A histidine, the only one in the chain, sat on a helix in the binding site of this target, a helix-turn-helix transcriptional regulator from Desulfovibrionaceae. Around it lay small polar residues, a few hydrophobic side chains and charges of both signs.

Target sequence: MFKSNIKKIMNEKKVTIRDAVEVSGLSSATIHKLRDDEGIAECRLSTLAKIGSALGVKTKRLYDEVEDRMVEKE

The starting design was a helical minibinder of 85 residues: SVEREASRLVDEFDELDLWKKTEEAIEKVAEFVRRARSPEVAVRFLEILLADGEKGLREDPNVPWGRGYVEALRRLLREERRKLQ

The predicted pose of the binder on its target:
Amino acid sequence: MFKSNIKKIMNEKKVTIRDAVEVSGLSSATIHKLRDDEGIAECRLSTLAKIGSALGVKTKRLYDEVEDRMVEKE
Amino acid sequence: SVEREASRLVDEFDELDLWKKTEEAIEKVAEFVRRARSPEVAVRFLEILLADGEKGLREDPNVPWGRGYVEALRRLLREERRKLQ
């Protein structure tokens, strides 16, 4: 499954939702979707590229692929 | 100014992160409209949200809560505009 890093990156760079909308050209609904773990998994790479460009980061920085099971620590 | 006040409300609303919670989002919009300093601020707040919401529907027309949210914004905006006539 995927984890979105977009909220974290926006907080670190002090980019508001409105800032991201203005620079990326995406709606706030799409920005919120991208910030959600389930939402980012459903988005097109082209959409991720737009928000990545707006934030000044490569698309691969926007998410992480994580194990579904976190019960077993190793 | 009206624009600055409305923009602040939009920022505050966006940070609530309610995109999957349509009924809660509509309820919060109505709350923010009631808190707005004037009908002019409320109208501008709703105009910004509506334009953005319509763009969101063009980007993903299949989200059921997006259409209901946009329709609620249109209704609220019509009602607030009547206060200015």
């Amino acid at each position: 499954m995927f984890k979105s890093n977009i909220k974290k990156i926006m907080n670190e760079k002090k980019v508001t939702i409105r800032d991201a909308v203005e620079v990326s050209g995406l709606s706030s609904a799409t920005i919120h979707k991208l910030r959600d773990d389930e939402g980012i998994a459903e988005c097109r790479l082209s959409t991720l590229a737009k928000i990545g460009s707006a934030l000044g980061v490569k698309t691969k920085r926007l998410y992480d692929e994580v194990e579904d099971r976190m019960v077993e620590k190793e | 100014s009206v624009e600055r006040e409305a923009s602040r409300l939009v920022d505050e609303f966006d940070e609530l992160d309610l995109w999957k919670k349509t009924e809660e989002a509509i309820e919060k919009v109505a709350e923010f409209v009631r808190r707005a300093r004037s009908p002019e601020v409320a109208v501008r707040f709703l105009e910004i949200l509506l334009a953005d919401g319509e763009k969101g529907l063009r980007e993903d027309p299949n989200v059921p809560w997006g259409r209901g949210y946009v329709e609620a914004l249109r209704r609220l905006l019509r009602e607030e505009r009547r206060k200015l006539q």

All structures and outcomes described here were computed, and no binding was measured. Each trial mutated the incumbent, the best design up to that point, and was judged against it.

## Trial 1: position 7

With glutamine in place of Ser7, in the binder's first helix, predicted binding was essentially unchanged. Serine had made a hydrogen bond to the target's Arg18, whereas the longer glutamine simply rested against it. The two neutral side chains apparently served about equally well, and the starting design remained the incumbent.

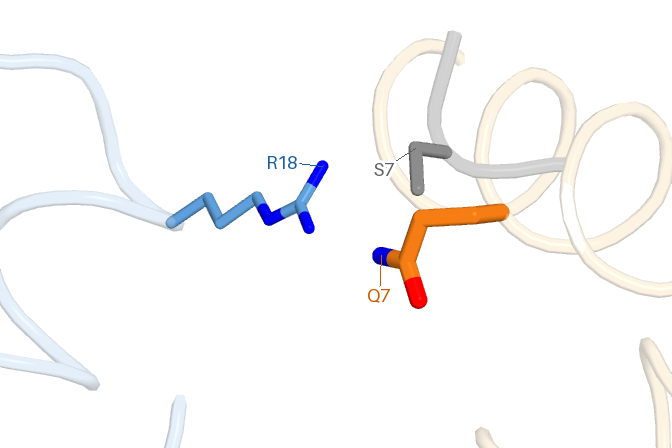
Glutamine in place of Ser7 beside the target's Arg18, with the old side chain gray, the new one orange and the target blue. Each close-up shows one of several predicted models, with close polar atoms joined by dashes; some don't hold up in repeat predictions, and the text doesn't count them.

## Trial 2: positions 52 and 60

A design with glutamate in place of Asp52 and valine in place of Asp60 was predicted to bind more weakly. Asp52, in the binder's third helix, had lain against the target's Ser27 and Ser28, hydrogen bonding to the side chain and backbone of Ser28. Asp60, in a loop, had formed a salt bridge with the target's Lys33. The mutant could not be placed reliably, so either the longer acid or the lost charge could have been responsible.

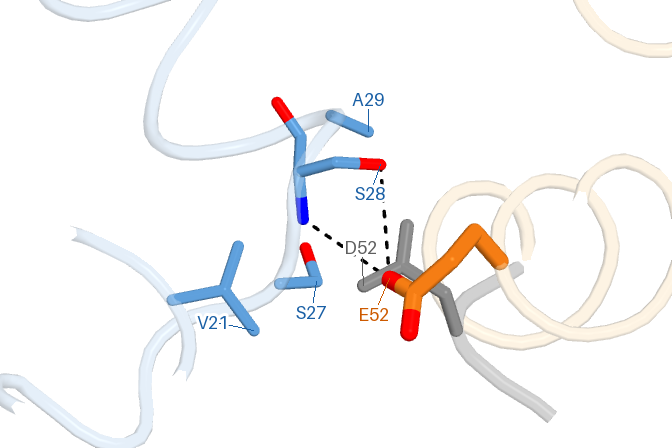
Glutamate in place of Asp52, with the target's Ser27, Ser28 and Ala29.

## Trial 3: positions 3 and 56

Lysine in place of Glu3, with glutamine in place of Gly56, weakened predicted binding. Glu3 had only grazed the target's Arg18, and lysine found no lasting partner. Gln56, in the third helix, gained hydrogen bonds to the target's Ser27 and Thr30 and touched Ala29. Elsewhere, however, the binder lost a backbone hydrogen bond to the target's His32, a salt bridge to Asp36 and some packing on Ser27. The new bonds may have come at the expense of the surrounding fit.

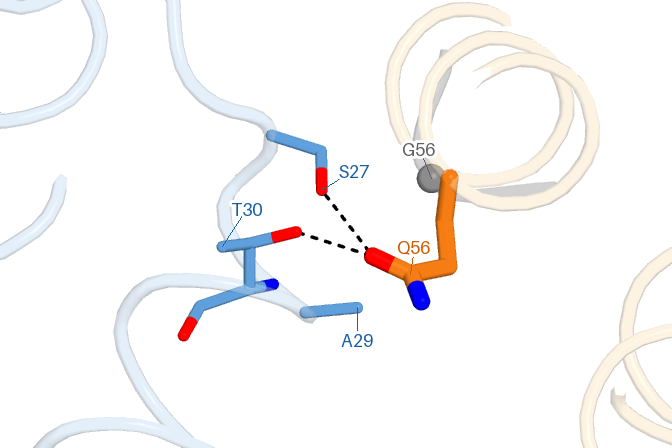
Glutamine in place of Gly56, with the target's Ser27, Ala29 and Thr30.

## Trial 4: position 52

Given lysine in place of Asp52, the binder was predicted to bind far more weakly. No dependable arrangement of the complex emerged. A long, positive side chain presumably could not stand in for a short carboxylate accepting hydrogen bonds from the target's Ser28.

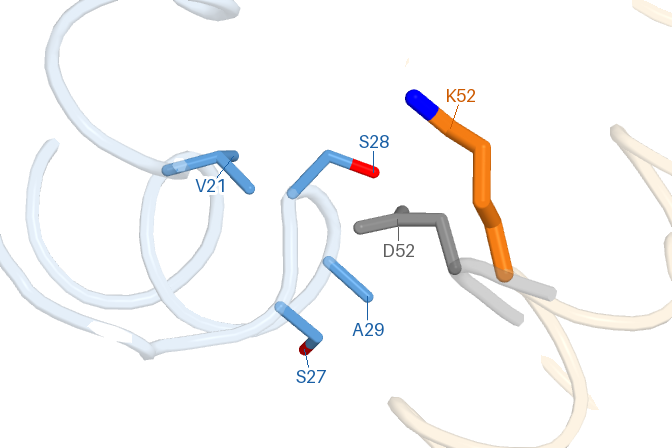
Lysine in place of Asp52, with the target's Ser27, Ser28 and Ala29.

## Trial 5: positions 7 and 56

Asparagine in place of Ser7 and serine in place of Gly56 gave a design predicted to bind more weakly. Ser7 had bonded to the target's Arg18, and Gly56 had just brushed its Ser27. The mutant's placement was too uncertain to show what replaced these contacts, or which mutation mattered.

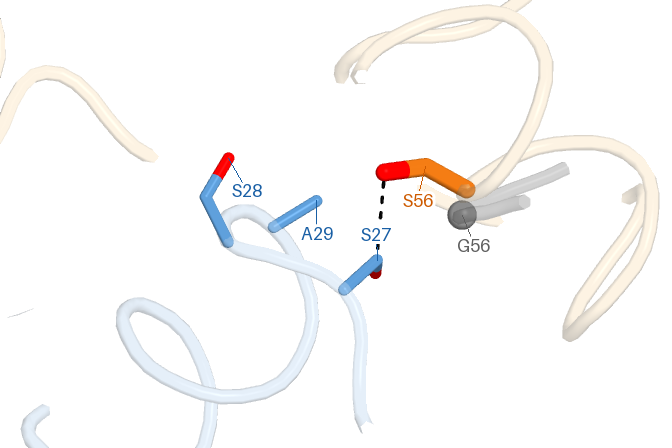
Serine in place of Gly56, with the target's Ser27, Ser28 and Ala29.

## Trial 6: positions 55 and 59

With arginine in place of Lys55 and alanine in place of Glu59, both in the third helix, predicted binding was weaker. Lys55 had leaned on the target's Ser27, while Glu59 had touched Leu26 and hydrogen bonded to Ser27 and Thr30. Alanine cannot make those side-chain bonds, a plausible cause, but the complex was poorly defined and neither mutation was tested alone.

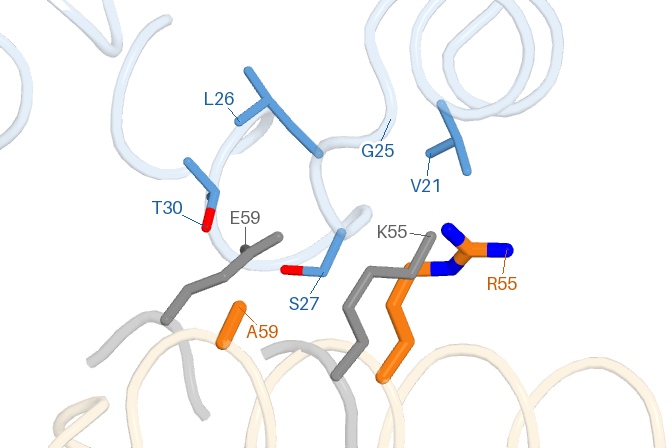
Arginine in place of Lys55 and alanine in place of Glu59, with the target's Leu26, Ser27 and Thr30.

## Trial 7: positions 7, 16 and 19

A design with aspartate in place of Ser7, valine in place of Leu16 and tyrosine in place of Trp19 was predicted to bind more tightly. Asp7 turned the hydrogen bond with the target's Arg18 into a salt bridge. In the loop after the first helix, Val16 lightly touched the target's His32, where leucine had made no steady contact, and Tyr19 covered His32, Lys33 and Asp36 as tryptophan had.

The binder's Glu15 also gained contact with the target's Ile17, although its Asp17 lost a hydrogen bond to His32 and its Lys20 a salt bridge to Asp36. The new charge pair was an attractive explanation, but credit could not be divided. All three mutations entered the incumbent.

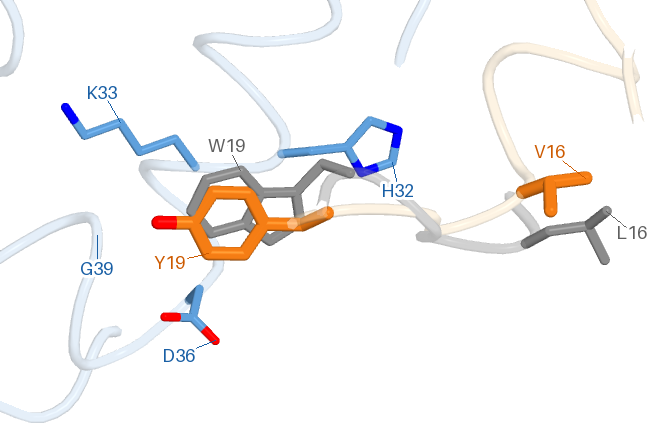
Tyrosine in place of Trp19 and valine in place of Leu16, with the target's His32, Lys33 and Asp36.

## Trial 8: position 19

Histidine in place of Tyr19 led to weaker predicted binding. Tyrosine had spanned the target's His32, Lys33 and Asp36, but histidine held no steady contact, and the salt bridge from the binder's Asp7 to the target's Arg18 disappeared. New polar contacts elsewhere did not compensate. The smaller, more polar ring probably covered too little of a patch that tryptophan and tyrosine had both reached.

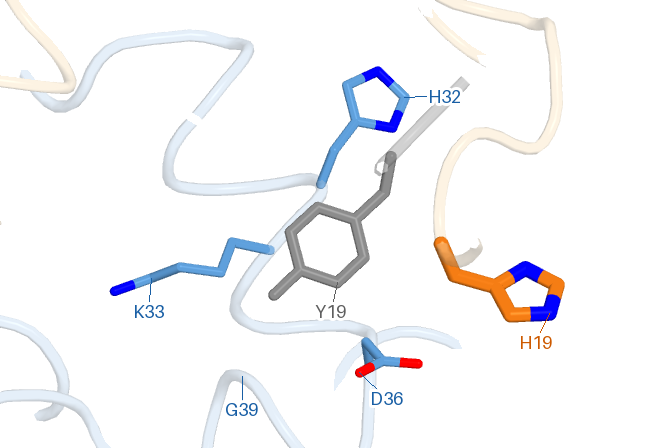
Histidine in place of Tyr19, with the target's His32, Lys33 and Asp36.

## Trial 9: position 52

With histidine in place of Asp52, the design was predicted to bind much more weakly, and its position on the target was uncertain. Histidine can form hydrogen bonds, but its bulkier ring probably could not match the fit of aspartate at the target's Ser28.

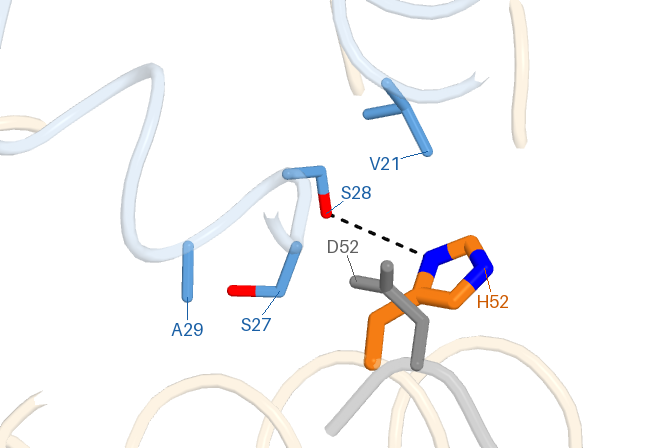
Histidine in place of Asp52, with the target's Ser27, Ser28 and Ala29.

## Trial 10: position 76

Arginine in place of Leu76, in the binder's fourth helix, yielded a design predicted to bind more tightly. Neither side chain had steady contact with the target. In the binder's loop, however, Val16 gained a backbone hydrogen bond to the target's His32, Leu18 met Ala29, and Lys20 regained its salt bridge to Asp36. The effect seemed indirect, and the contacts did not reveal its route. Arg76 was carried forward.

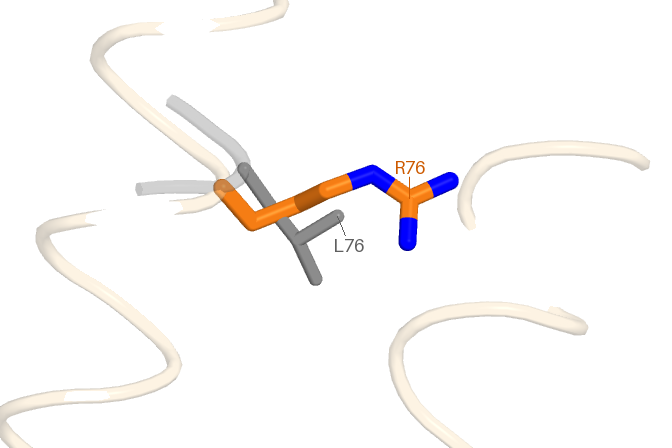
Arginine in place of Leu76, with no target residue near enough to draw.

## Trial 11: positions 14 and 52

Threonine in place of Asp14, combined with histidine in place of Asp52, made predicted binding far weaker. Thr14, in the first helix, preserved the contact with the target's Ile17 and the backbone hydrogen bond to His32. His52 lost the bonds to the target's Ser28 and only skimmed Ser27, while loop contacts with Ala29 and Asp36 fell away. Since His52 alone had been costly in trial 9, it was the likelier cause.

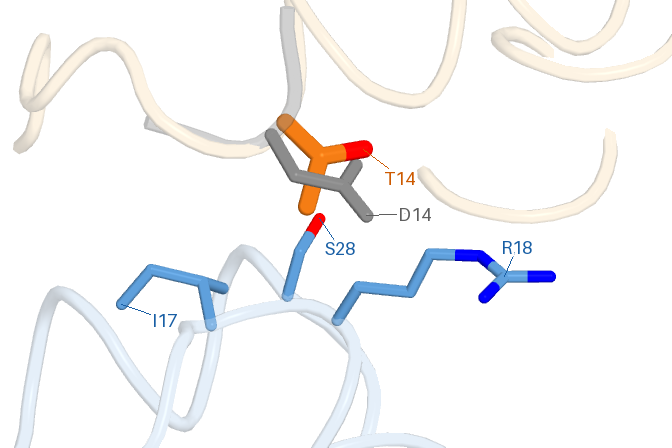
Threonine in place of Asp14, with the target's Ile17, Arg18 and Ser28.

## Trial 12: positions 14 and 18

With tyrosine in place of Asp14 and valine in place of Leu18, the binder was predicted to bind more tightly. Tyr14 kept the backbone bond to the target's His32 and extended its packing from Ile17 to Arg18, Val21 and Ser28. Val18 touched the target's Ala29, as leucine had. A broad ring over this partly hydrophobic surface plausibly explained the gain, though it was not tested alone. This design became the incumbent.

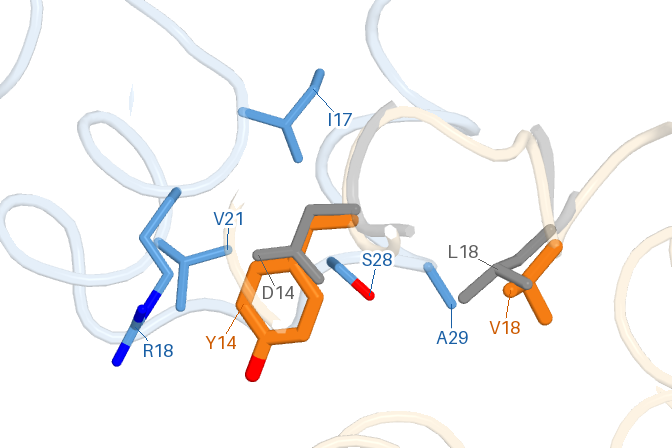
Tyrosine in place of Asp14 and valine in place of Leu18, with the target's Ile17, Arg18, Val21, Ser28 and Ala29.

## Trial 13: positions 14 and 56

Predicted binding was far weaker with leucine in place of Tyr14 and isoleucine in place of Gly56. Leu14 still met the target's Ile17 and Arg18 but no longer reached Val21 or Ser28. Ile56 pressed against the target's Ser27 and Ala29, and the binder's Tyr19 and Lys20 lost their packing on Asp36. Reduced coverage at 14, added bulk at 56, or both may have been to blame.

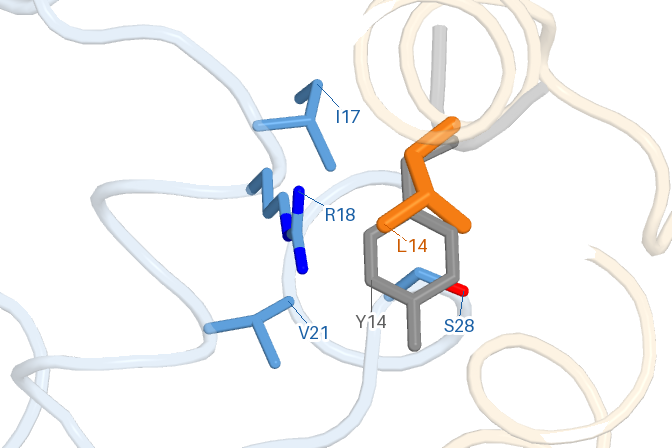
Leucine in place of Tyr14, with the target's Ile17, Arg18, Val21 and Ser28.

## Trial 14: position 19

The design with aspartate in place of Tyr19 was predicted to bind far more weakly. Asp19 made no lasting contact, and the binder's Val16 and Asp17 lost their hold on the target's His32. The binder's Val63, Pro64 and Trp65 touched the target instead. As with histidine, removing the large ring seemed to unseat the loop.

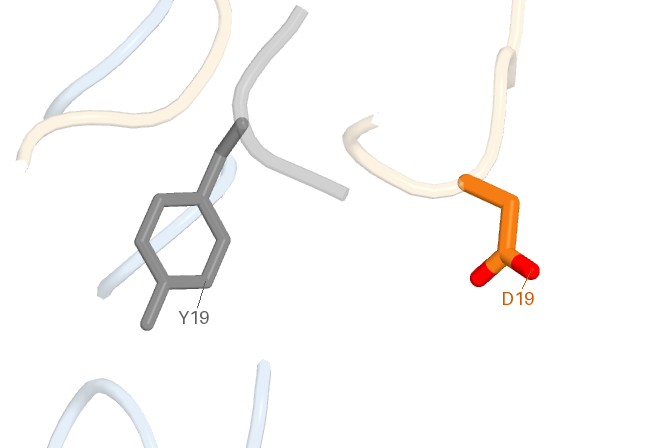
Aspartate in place of Tyr19, with the old binder laid onto the new pose and no target residue near enough to draw.

## Trial 15: position 52

Proline in place of Asp52 sharply weakened predicted binding. It touched the target's Val21 and Ser27 but made no hydrogen bonds to Ser28, and it may also have strained the third helix. The binder shifted, gaining salt bridges to the target's Arg44 and Lys50 while losing contacts from its first helix to Ile17 and Arg18.

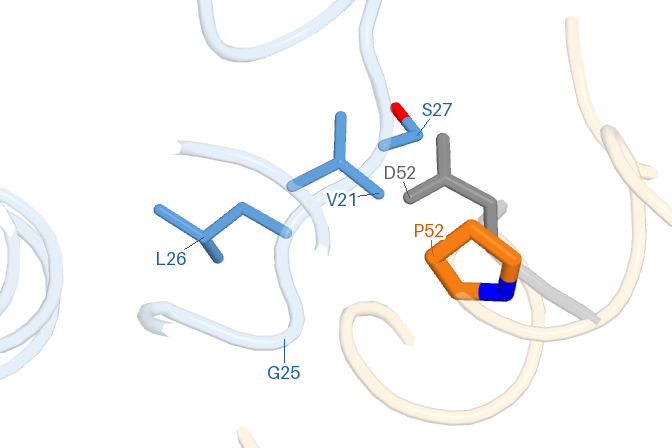
Proline in place of Asp52, with the old binder laid onto the new pose beside the target's Val21 and Ser27.

## Trial 16: positions 16, 20 and 52

With tryptophan in place of Val16, glutamate in place of Lys20 and glutamine in place of Asp52, the design was predicted to bind much more weakly. Trp16 lost the backbone bond to the target's His32. Glu20 put a negative charge beside the target's Asp36 and Glu38, formerly lysine's salt-bridge partners. Gln52 bonded to the backbone of the target's Ser28 but no longer to its side chain. Any of these could have contributed.

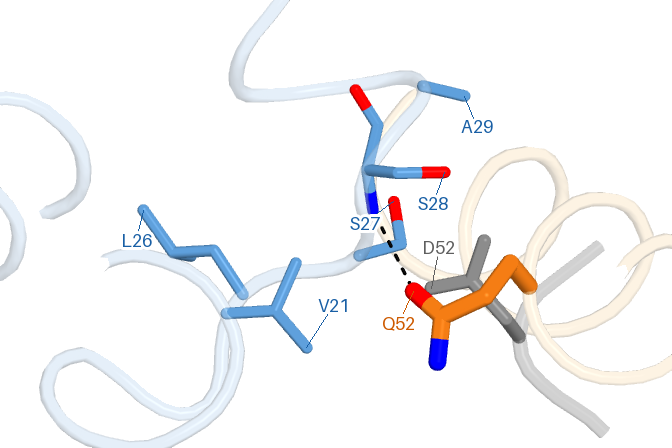
Glutamine in place of Asp52, with the target's Ser27, Ser28 and Ala29.

## Trial 17: positions 17, 55 and 60

Glutamate in place of Asp17, leucine in place of Lys55 and glutamate in place of Asp60 together made predicted binding far weaker. Glu17 still touched the target's His32, and Glu60 kept the salt bridge to Lys33. Leu55 lay against the target's Leu26 and Ser27 but lacked the hydrogen bond lysine had by then formed with the Gly25 backbone. The binder's Lys20 also let go of the target's Asp36. These modest changes did not readily explain so large a decline.

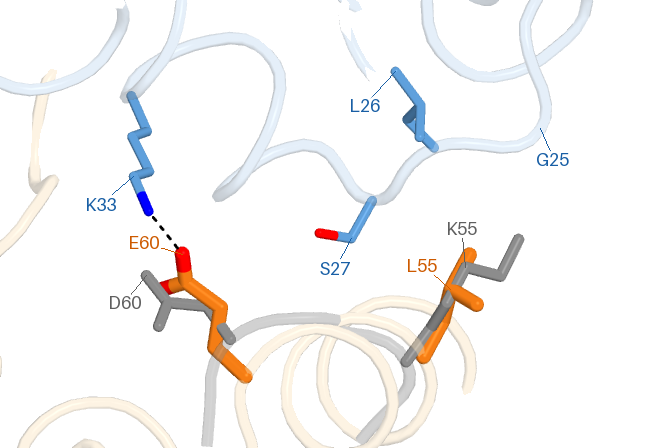
Leucine in place of Lys55 and glutamate in place of Asp60, with the target's Gly25, Leu26, Ser27 and Lys33.

## Trial 18: positions 15 and 60

A binder with valine in place of Glu15 and glutamine in place of Asp60 was predicted to bind more weakly. Glu15 had rested on the target's Ile17 and hydrogen bonded to its backbone, whereas valine merely brushed His32. Gln60 reduced the salt bridge with the target's Lys33 to a hydrogen bond. Either lost carboxylate could have mattered.

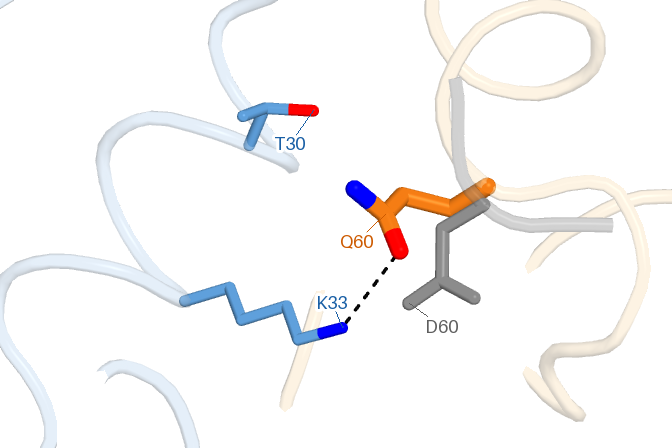
Glutamine in place of Asp60, with the target's Thr30 and Lys33.

## What the predictions favored

The best design was that of trial 12, carrying Asp7, Tyr14, Val16, Val18, Tyr19 and Arg76. It was predicted to bind far more tightly than the starting design, through a confidently modelled interface.

Final sequence: SVEREADRLVDEFYEVDVYKKTEEAIEKVAEFVRRARSPEVAVRFLEILLADGEKGLREDPNVPWGRGYVEALRRRLREERRKLQ

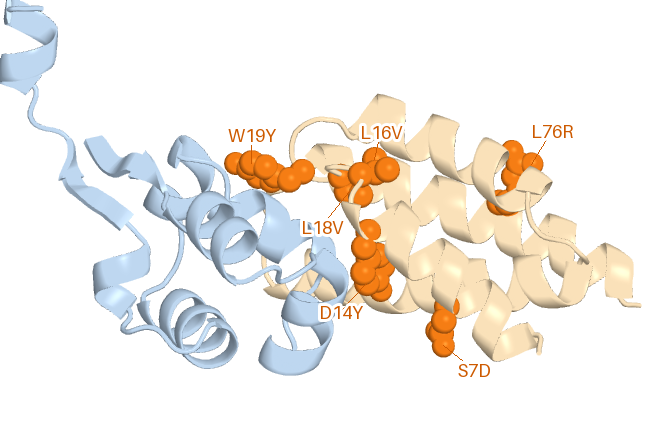
The final complex, with the target pale blue, the binder pale orange and side chains that differ from the start as orange spheres.

The predictions favored aspartate at binder position 52, a short acid bonded to the target's Ser28; every design that replaced it fared worse. They also favored large aromatic rings at binder position 19, over the target's His32, Lys33 and Asp36, and, less conclusively, at 14, over Ile17, Arg18, Val21 and Ser28.

Around these, the best design matched the target's charges, with its Asp7 and Asp11 facing Arg18, Asp60 facing Lys33, and Lys20 facing Asp36 and Glu38. The binder's Glu15, Lys55 and Glu59 bonded to the target's backbone, and the main chain at 14 and 16 held His32. Arg76 helped without any steady contact of its own.

The predictions argued against smaller polar residues at binder position 19 and, from combined mutations only, against any side chain at 56, an acid at 20, or the loss of the acids at 15, 59 and 60. New contacts seldom paid when established ones were lost with them.